# Mapping an antibody interface on VAC14

The starting design was an antibody Fv of 224 residues, modeled against a bilaterian Protein VAC14 homolog, possibly just one domain of it. Structures and binding effects alike were computed from a model's assessment of the interface, not measured.

Target: MQIKHVIQTLSQEFALSQHPHSRKGGLIGLAACSIALGKDSGLYLKELIEPVLTCFNDADSRLRYYACEALYNIVKVARGAVLPHFNVLFDGLSKLAADPDPNVKSGSELLDRLLKVFVLGLRLYF

Starting design: VH: QVQLVQSGAELKKPGSSVKVSCKASGYTFTDYNINWVKQAPGQGLEWIGRIDPEEDETHYNQDFKDKATLTVDKSTNTAYMELSSLRSEDTAVYYCARYKKQAFKDWGQGTLVTVSS VL: DIQMTQSPSTLSASVGDRVTITCKASENILSMLSWYQQKPGKAPKLLIYGISNLQTGVPSRFSGSGSGTDFTLTISSLQPDDFATYYCGQSLSIPYTFGQGTKVEVK

Structure prediction before any mutation:
Amino acid sequence: MQIKHVIQTLSQEFALSQHPHSRKGGLIGLAACSIALGKDSGLYLKELIEPVLTCFNDADSRLRYYACEALYNIVKVARGAVLPHFNVLFDGLSKLAADPDPNVKSGSELLDRLLKVFVLGLRLYF
Amino acid sequence: QVQLVQSGAELKKPGSSVKVSCKASGYTFTDYNINWVKQAPGQGLEWIGRIDPEEDETHYNQDFKDKATLTVDKSTNTAYMELSSLRSEDTAVYYCARYKKQAFKDWGQGTLVTVSS
Amino acid sequence: DIQMTQSPSTLSASVGDRVTITCKASENILSMLSWYQQKPGKAPKLLIYGISNLQTGVPSRFSGSGSGTDFTLTISSLQPDDFATYYCGQSLSIPYTFGQGTKVEVK
């Protein structure tokens, strides 16, 4: 599928590049791809989130921050479609919450609140 | 065609140092990190560290941070690893490798460093 | 540090056999798993990156699968050229780490 190929290119050639500028561009591109897909982003969610989550381990704190920002946008668009991926998303978030960089920590708090909205929504149905 | 050509085998006495070279060709040297990997005789692979040739930025395995020093010469497309205060447990084959697409894609032929008293 | 554990350590097989090697990570490494082949006196050679992507020039009898922490390298029909030592490696976080290796030898 053409959409899956675009996501794979943004991932492998950009977000997972060794060059910080390429990684930043890839993270922005993956978030933009998610926004463009809208509700259909749920069909490609694994491919969208895995390269972003990989960047949570980036040695460069700016890249970790951009990755957190990209994931926020992807989760915001996908909404309830993230629930099958909750464990891997929460694990990544836990790592950023302990990040030594205060900007990364602050970004992780915003993402935590967004994920909790979807979890609380499920609890309200019961 | 990507090539990483390493300097030749070294026989060293304990307490000395050695500098291994890794000359890159077939790609833009500053576009990819060079990694160094140790393989002791009959043993597996142990990552030593990496260097970003564009930024001259290094990251080391904690086990090697007082042992290895990584540098590059952009004018000759050559990466270097210096091992200091050599001991017998430093006897190994040392590889340089180019990281690309989530993996170590291209490897040098290896440099045997033997430390003998 | 992320520990990579391979099994078996040694595997005896004949030409034509289906060979399976497993690799387990001590924590989720997402898709940042690669497989390498090494013959005596030679540098490792990349076979598979990103769990299942076959490196250019590697025969299609090699395949990779798995997710998260559990990964498998499969050789569908072992050839004489495939007797070697195989390593998995993770590149999610530094220090990058490798499995201890699996030697595939003639039965």

H: and L: mark the binder's heavy and light chains, and unprefixed residues belong to the target. Numbering is sequential along each chain, not by an antibody scheme.

The heavy chain sat over a target loop and the helix before it. H:Asn33 rested on Gln18, the H:Asp31 backbone hydrogen-bonded to His19, H:Gln102 lay against Leu16, and H:Lys101 formed a salt bridge with Glu13. The light chain covered Leu53, Thr54 and Asn57, with a salt bridge from L:Glu27 to Lys95. Each mutant was built on the best design so far, called the template, and compared with it.

## CDR-L3 and the heavy-chain periphery

The first mutant, L:L92A, shortened a leucine that lay against Thr54 and Asn57. Predicted affinity turned out far lower. The model could no longer place the binder with confidence, so the new contacts were unknown. The leucine may have supplied packing that the starting design depended on.

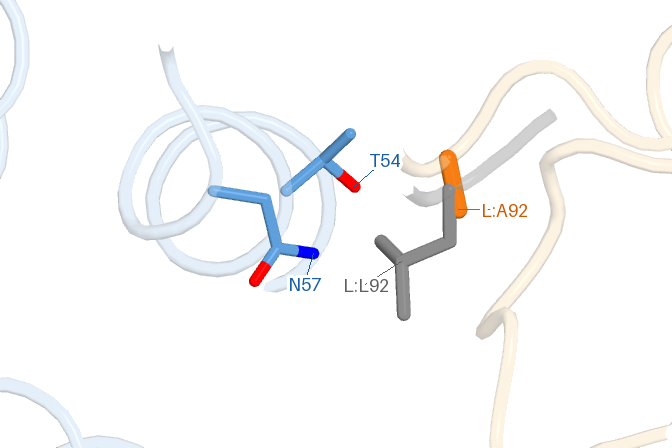
L:L92A beside Thr54 and Asn57, with the old side chain in gray, the new one in orange and target residues in blue. Each close-up shows one of several predicted models, with close polar atoms joined by dashes; the text goes by what most predictions agree on, which may be fewer bonds.

H:R50W replaced an arginine that grazed Ala59, while L:L92H swapped the same leucine on Thr54 and Asn57 for histidine. The modeled complex suggested that the pair loosened binding. Again no reliable binding arrangement emerged, and neither mutation could be blamed individually.

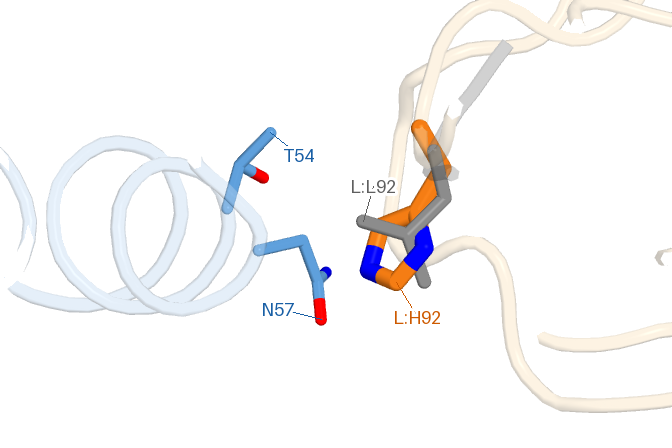
L:L92H near target Thr54 and Asn57.

H:A103G removed the methyl group of a CDR-H3 alanine with no consistent target contact. The binder bearing it was predicted to perform about like the template, which was kept. Glycine made no lasting contact either, so there was probably little to gain or lose.

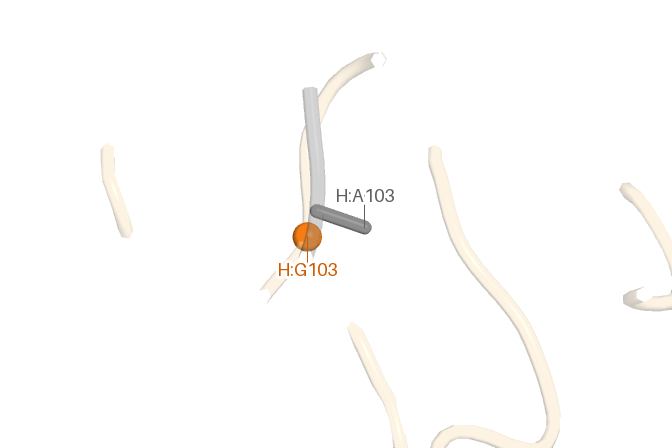
H:A103G, with no target residue close enough to be drawn.

H:T30L changed a threonine that brushed His19, and H:H59S a histidine that rested on Ala59. With both in place, the target was engaged worse in the model. H:Leu30 still only brushed His19, while H:Ser59 fell short of the target. The lost histidine packing was a plausible cause, though it was not tested alone.

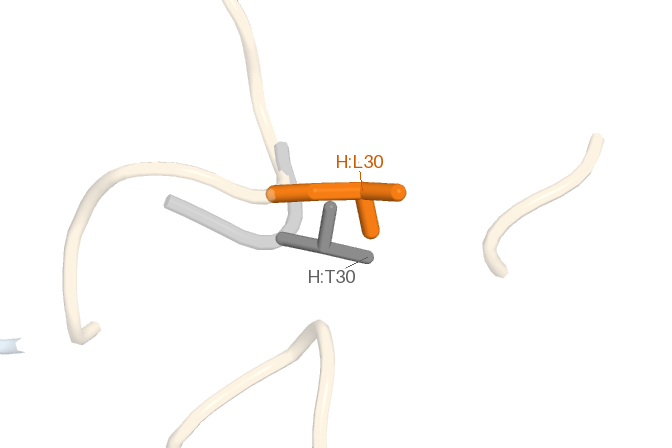
H:T30L, with no target residue near enough to appear.

## The light chain on the helical face

L:L30Y put an aromatic ring in place of a leucine touching Leu53 and Thr54. It came with L:L92A, again removing the leucine on Thr54 and Asn57. When these were made together, predicted binding went up, and the mutant became the template.

L:Tyr30 spanned Glu50, Leu53, Thr54 and Val88, and the L:Ala92 backbone hydrogen-bonded to Asn57. Elsewhere, L:Met32 reached Leu16, and H:Gln102 gained hydrogen bonds to the backbone of Gln12 and Leu16. Since L:L92A alone had done so poorly, the tyrosine evidently changed the picture. Its broad ring probably suited this partly hydrophobic patch and anchored the light chain well enough to make the leucine at L:92 dispensable.

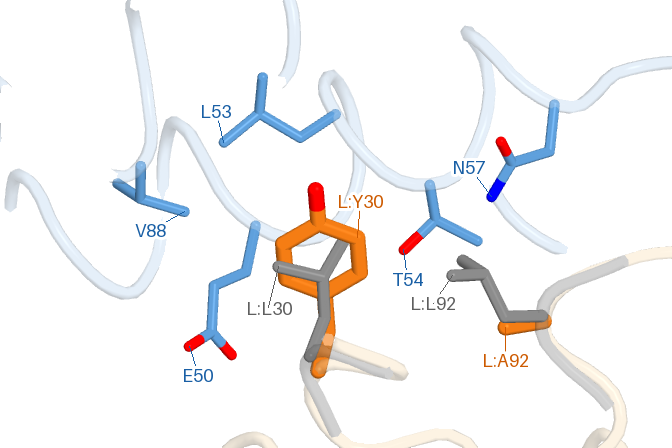
L:L30Y and L:L92A with Glu50, Leu53, Thr54, Asn57 and Val88.

H:Y99S removed a ring that lay against Gln18, and L:S93R enlarged a serine touching Asn57. This variant behaved as a compromised binder in the prediction. H:Ser99 lost touch with the target, L:Arg93 simply stayed against Asn57, and H:Gln102 lost its bond to the Gln12 backbone. The missing ring was a reasonable suspect, but the arginine could also have contributed.

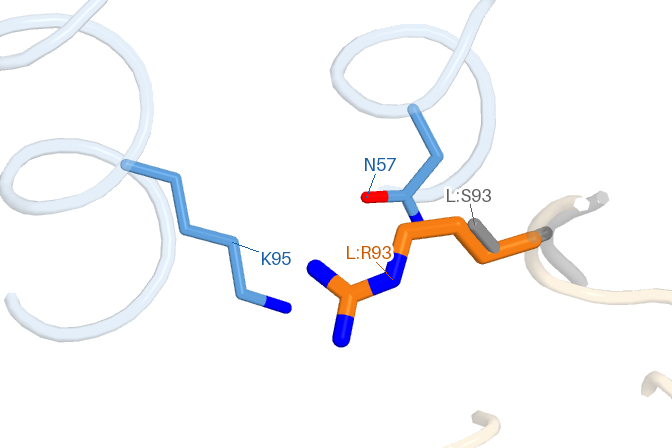
L:S93R with target Asn57 and Lys95.

The next mutant combined H:Y32R, H:E54M, H:E55S and L:M32Q. H:Tyr32 had skimmed Gln18 and His19, H:Glu54 had skimmed His19, H:Glu55 had no steady partner, and L:Met32 had touched Leu16 and Thr54. Computed affinity came out lower.

H:Arg32 formed a salt bridge with Glu13, H:Met54 and H:Ser55 held no contacts, and L:Gln32 kept the methionine's neighbors. However, H:Gln102 lost its bonds to the Gln12 and Leu16 backbone. A new salt bridge was not enough to carry this combination.

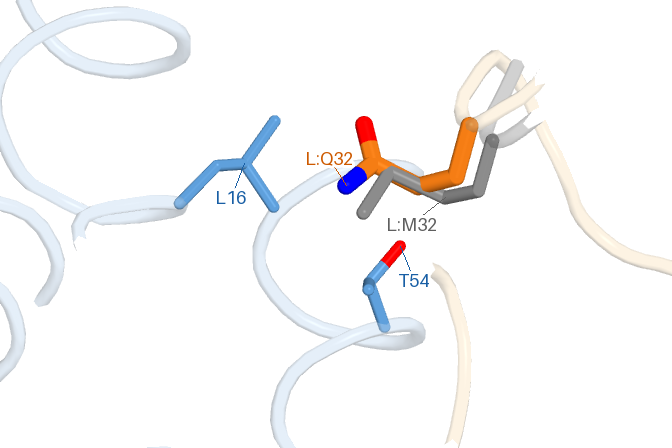
L:M32Q, one of this mutant's changes, beside Leu16 and Thr54.

L:M32Q was then made alone, replacing the methionine on Leu16 and Thr54 with a polar side chain of similar length. The modeled complex pointed to looser binding. Glutamine touched the same residues, and H:Asn33 and L:Tyr96 gained hydrogen bonds to Gln18. Against that, the H:Asp31 backbone lost its bond to Gln18, and the H:Gln102 bonds to the target backbone disappeared again. On this template, the swap seemed to unsettle the neighboring CDR-H3.

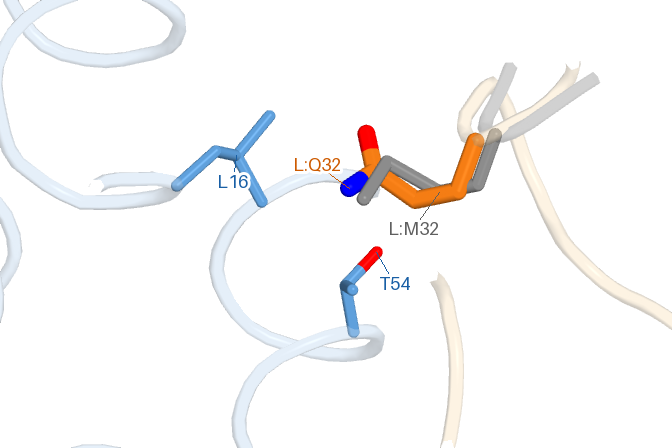
L:M32Q against target Leu16 and Thr54.

## Around Gln18 and Glu13

H:N33G removed the side chain that had rested on Gln18. The binder bearing it was predicted to outperform the template, and replaced it. Glycine itself hardly touched Gln18, but H:Asn35 now hydrogen-bonded to that residue and H:Arg50 lay against it. The asparagine had probably been keeping Gln18 from settling deeper into the heavy chain.

The gain came despite some apparent costs. The H:Asp31 backbone lost its bonds to Gln18 and His19, H:Gln102 lost its bond to the Gln12 backbone, and H:Arg50 moved close to the similarly charged Arg23.

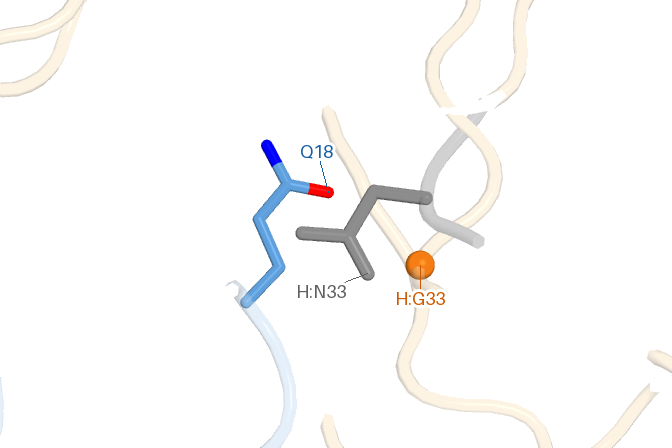
H:N33G next to target Gln18.

H:D52T, H:K100R, L:M32Q and L:S93A were made together. H:Asp52 had hydrogen-bonded to His19 and touched Pro20, while H:Lys100 had only grazed Glu13. L:Met32 had lain on Leu16 and Thr54, and L:Ser93 on Asn57. With these mutations in place, the target was predicted to be engaged better, and all were carried into the new template.

H:Thr52 joined the residues around Gln18, and H:Arg100 formed a salt bridge with Glu13, an interaction well suited to arginine's long reach. H:Glu55 gave up a bond to His21 and took over the aspartate's contacts with His19 and Pro20. L:Gln32 and L:Ala93 kept their predecessors' partners. No single mutation could be credited. L:M32Q, previously unfavorable alone, was either acceptable in this setting or outweighed by the others.

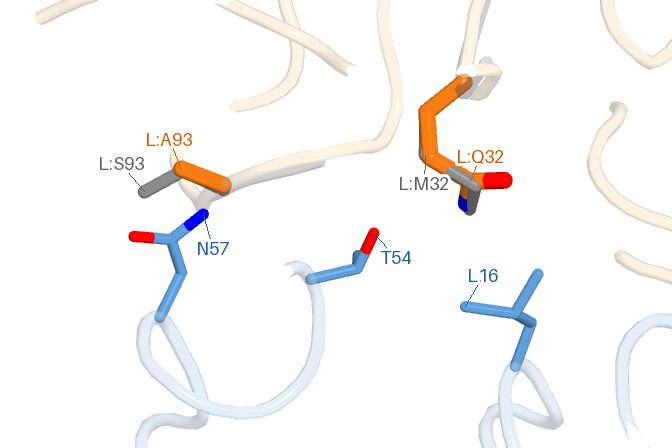
L:M32Q and L:S93A with Leu16, Thr54 and Asn57.

H:R50S removed the arginine that lay on Gln18 near Arg23, and H:F104L changed a phenylalanine with no steady target contact. Predicted binding stayed put, and so did the template. H:Ser50 only skimmed Gln18, H:Leu104 remained uninvolved, and H:Tyr99 gained contact with Ser17 and a bond to the Leu16 backbone. Relief of charge repulsion, along with these contacts, may have offset the lost packing.

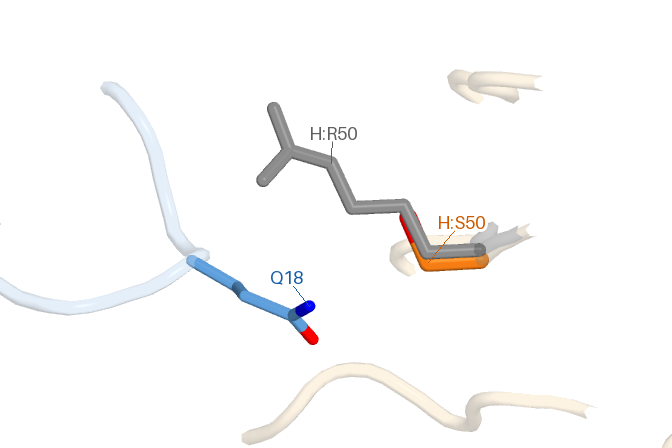
H:R50S beside target Gln18.

H:Y32N replaced a tyrosine that now grazed Glu13, and H:K105G a lysine with no lasting target contact. The variant was modeled as a poorer binder. H:Asn32 brushed His19, and H:Gly105 touched nothing consistently. H:Glu55 replaced H:Glu54 in lying against His19, while H:Gln102 lost its packing and hydrogen bond with Gln12. The old side chains' own contacts did not explain the drop; they may have helped support CDR-H3.

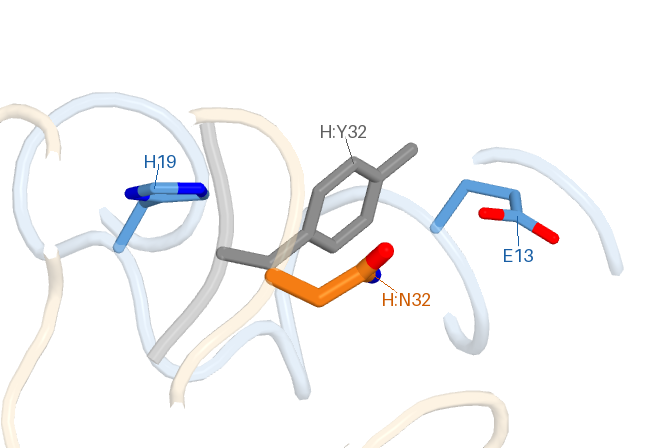
H:Y32N with target Glu13 and His19.

## CDR-L1 and the Leu53 patch

L:Y30L restored leucine in place of the tyrosine spanning Glu50, Leu53, Thr54 and Val88. Affinity was computed to be lower. Leucine kept Glu50 and Leu53 but missed Thr54 and Val88. L:Ser31 gained a hydrogen bond to Glu50, while the salt bridge between L:Glu27 and Lys95 was lost. This single reversal showed that the model favored the tyrosine in its own right, probably for its wider coverage.

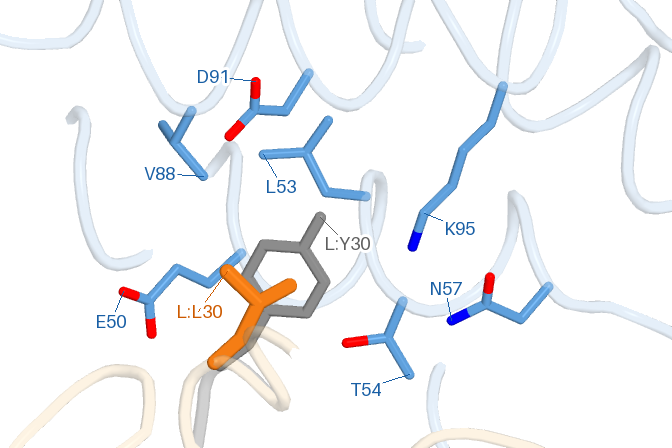
L:Y30L among Glu50, Leu53, Thr54, Asn57, Val88, Asp91 and Lys95.

## The Gln18 pocket

H:N35L removed an amide that hydrogen-bonded to Gln18, and H:Y99E replaced the ring beside Gln18 with an acid. The modeled complex indicated weaker binding. Neither new residue held a contact, and H:Arg50 also left Gln18. The H:Asp31 backbone regained its bonds to Gln18 and His19, hinting that the loop had slipped back toward its earlier position. The like-charge pairings of H:Arg50 with Arg23 and H:Glu57 with Asp60 vanished, but that did not rescue the mutant.

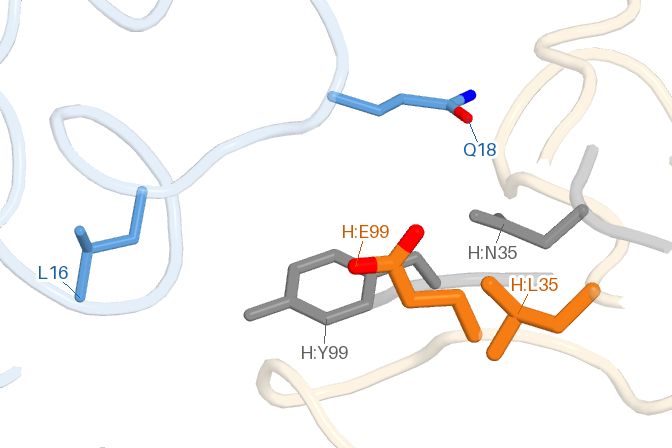
H:Y99E and H:N35L with target Leu16 and Gln18.

H:Y99Q, made alone, exchanged the ring against Gln18 for an amide. The binder bearing it was predicted to underperform the template. H:Gln99 both touched and hydrogen-bonded to Gln18, the H:Gly33 backbone bonded to it too, and the same like-charge pairings disappeared. Yet H:Asn35 lost its bond to Gln18. Serine, glutamate and glutamine at H:99 had each appeared in weaker mutants, suggesting that the ring shaped the pocket in a way that added hydrogen bonds could not replace.

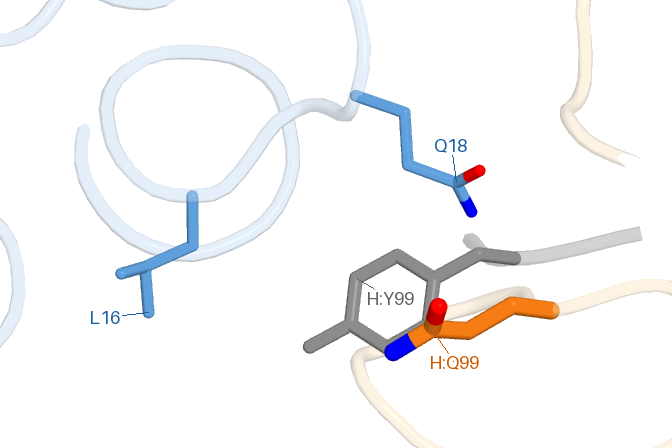
H:Y99Q near target Leu16 and Gln18.

## The overall interface

The best design was the template carrying H:N33G, H:D52T, H:K100R, L:L30Y, L:M32Q, L:L92A and L:S93A. It was predicted to bind far better than the start, with a confidently modeled interface.

Final design: VH: QVQLVQSGAELKKPGSSVKVSCKASGYTFTDYGINWVKQAPGQGLEWIGRITPEEDETHYNQDFKDKATLTVDKSTNTAYMELSSLRSEDTAVYYCARYRKQAFKDWGQGTLVTVSS VL: DIQMTQSPSTLSASVGDRVTITCKASENIYSQLSWYQQKPGKAPKLLIYGISNLQTGVPSRFSGSGSGTDFTLTISSLQPDDFATYYCGQSAAIPYTFGQGTKVEVK

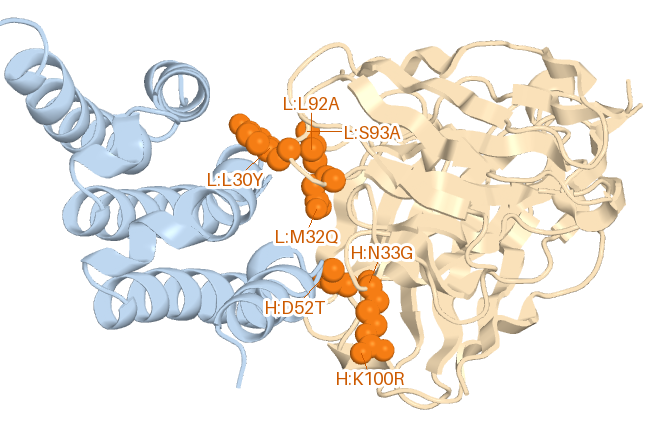
The final complex, with the target in pale blue, the binder in pale orange and side chains that differ from the start as orange spheres.

The predictions favored a broad aromatic at L:30 across Glu50, Leu53, Thr54 and Val88, and a roomy pocket for Gln18. That pocket had glycine at H:33, tyrosine at H:99, hydrogen bonds from H:Asn35 and L:Tyr96, and packing from H:Thr52 and H:Arg50, though the arginine appeared replaceable.

Around these anchors, the favored design offered opposite charges to Glu13 and Lys95, through H:Arg100 and L:Glu27. It placed H:Gln102 on Gln12 and Leu16, H:Glu55 on His19 and Pro20, and alanines at L:92 and L:93 beside Asn57. Most of these were not tested individually.

The predictions argued against crowding Gln18 at H:33, trading the H:99 ring for a smaller polar side chain, or trimming L:92 without the tyrosine at L:30. They also advised checking each mutation in its actual context, since an extra hydrogen bond or salt bridge did not reliably improve modeled binding.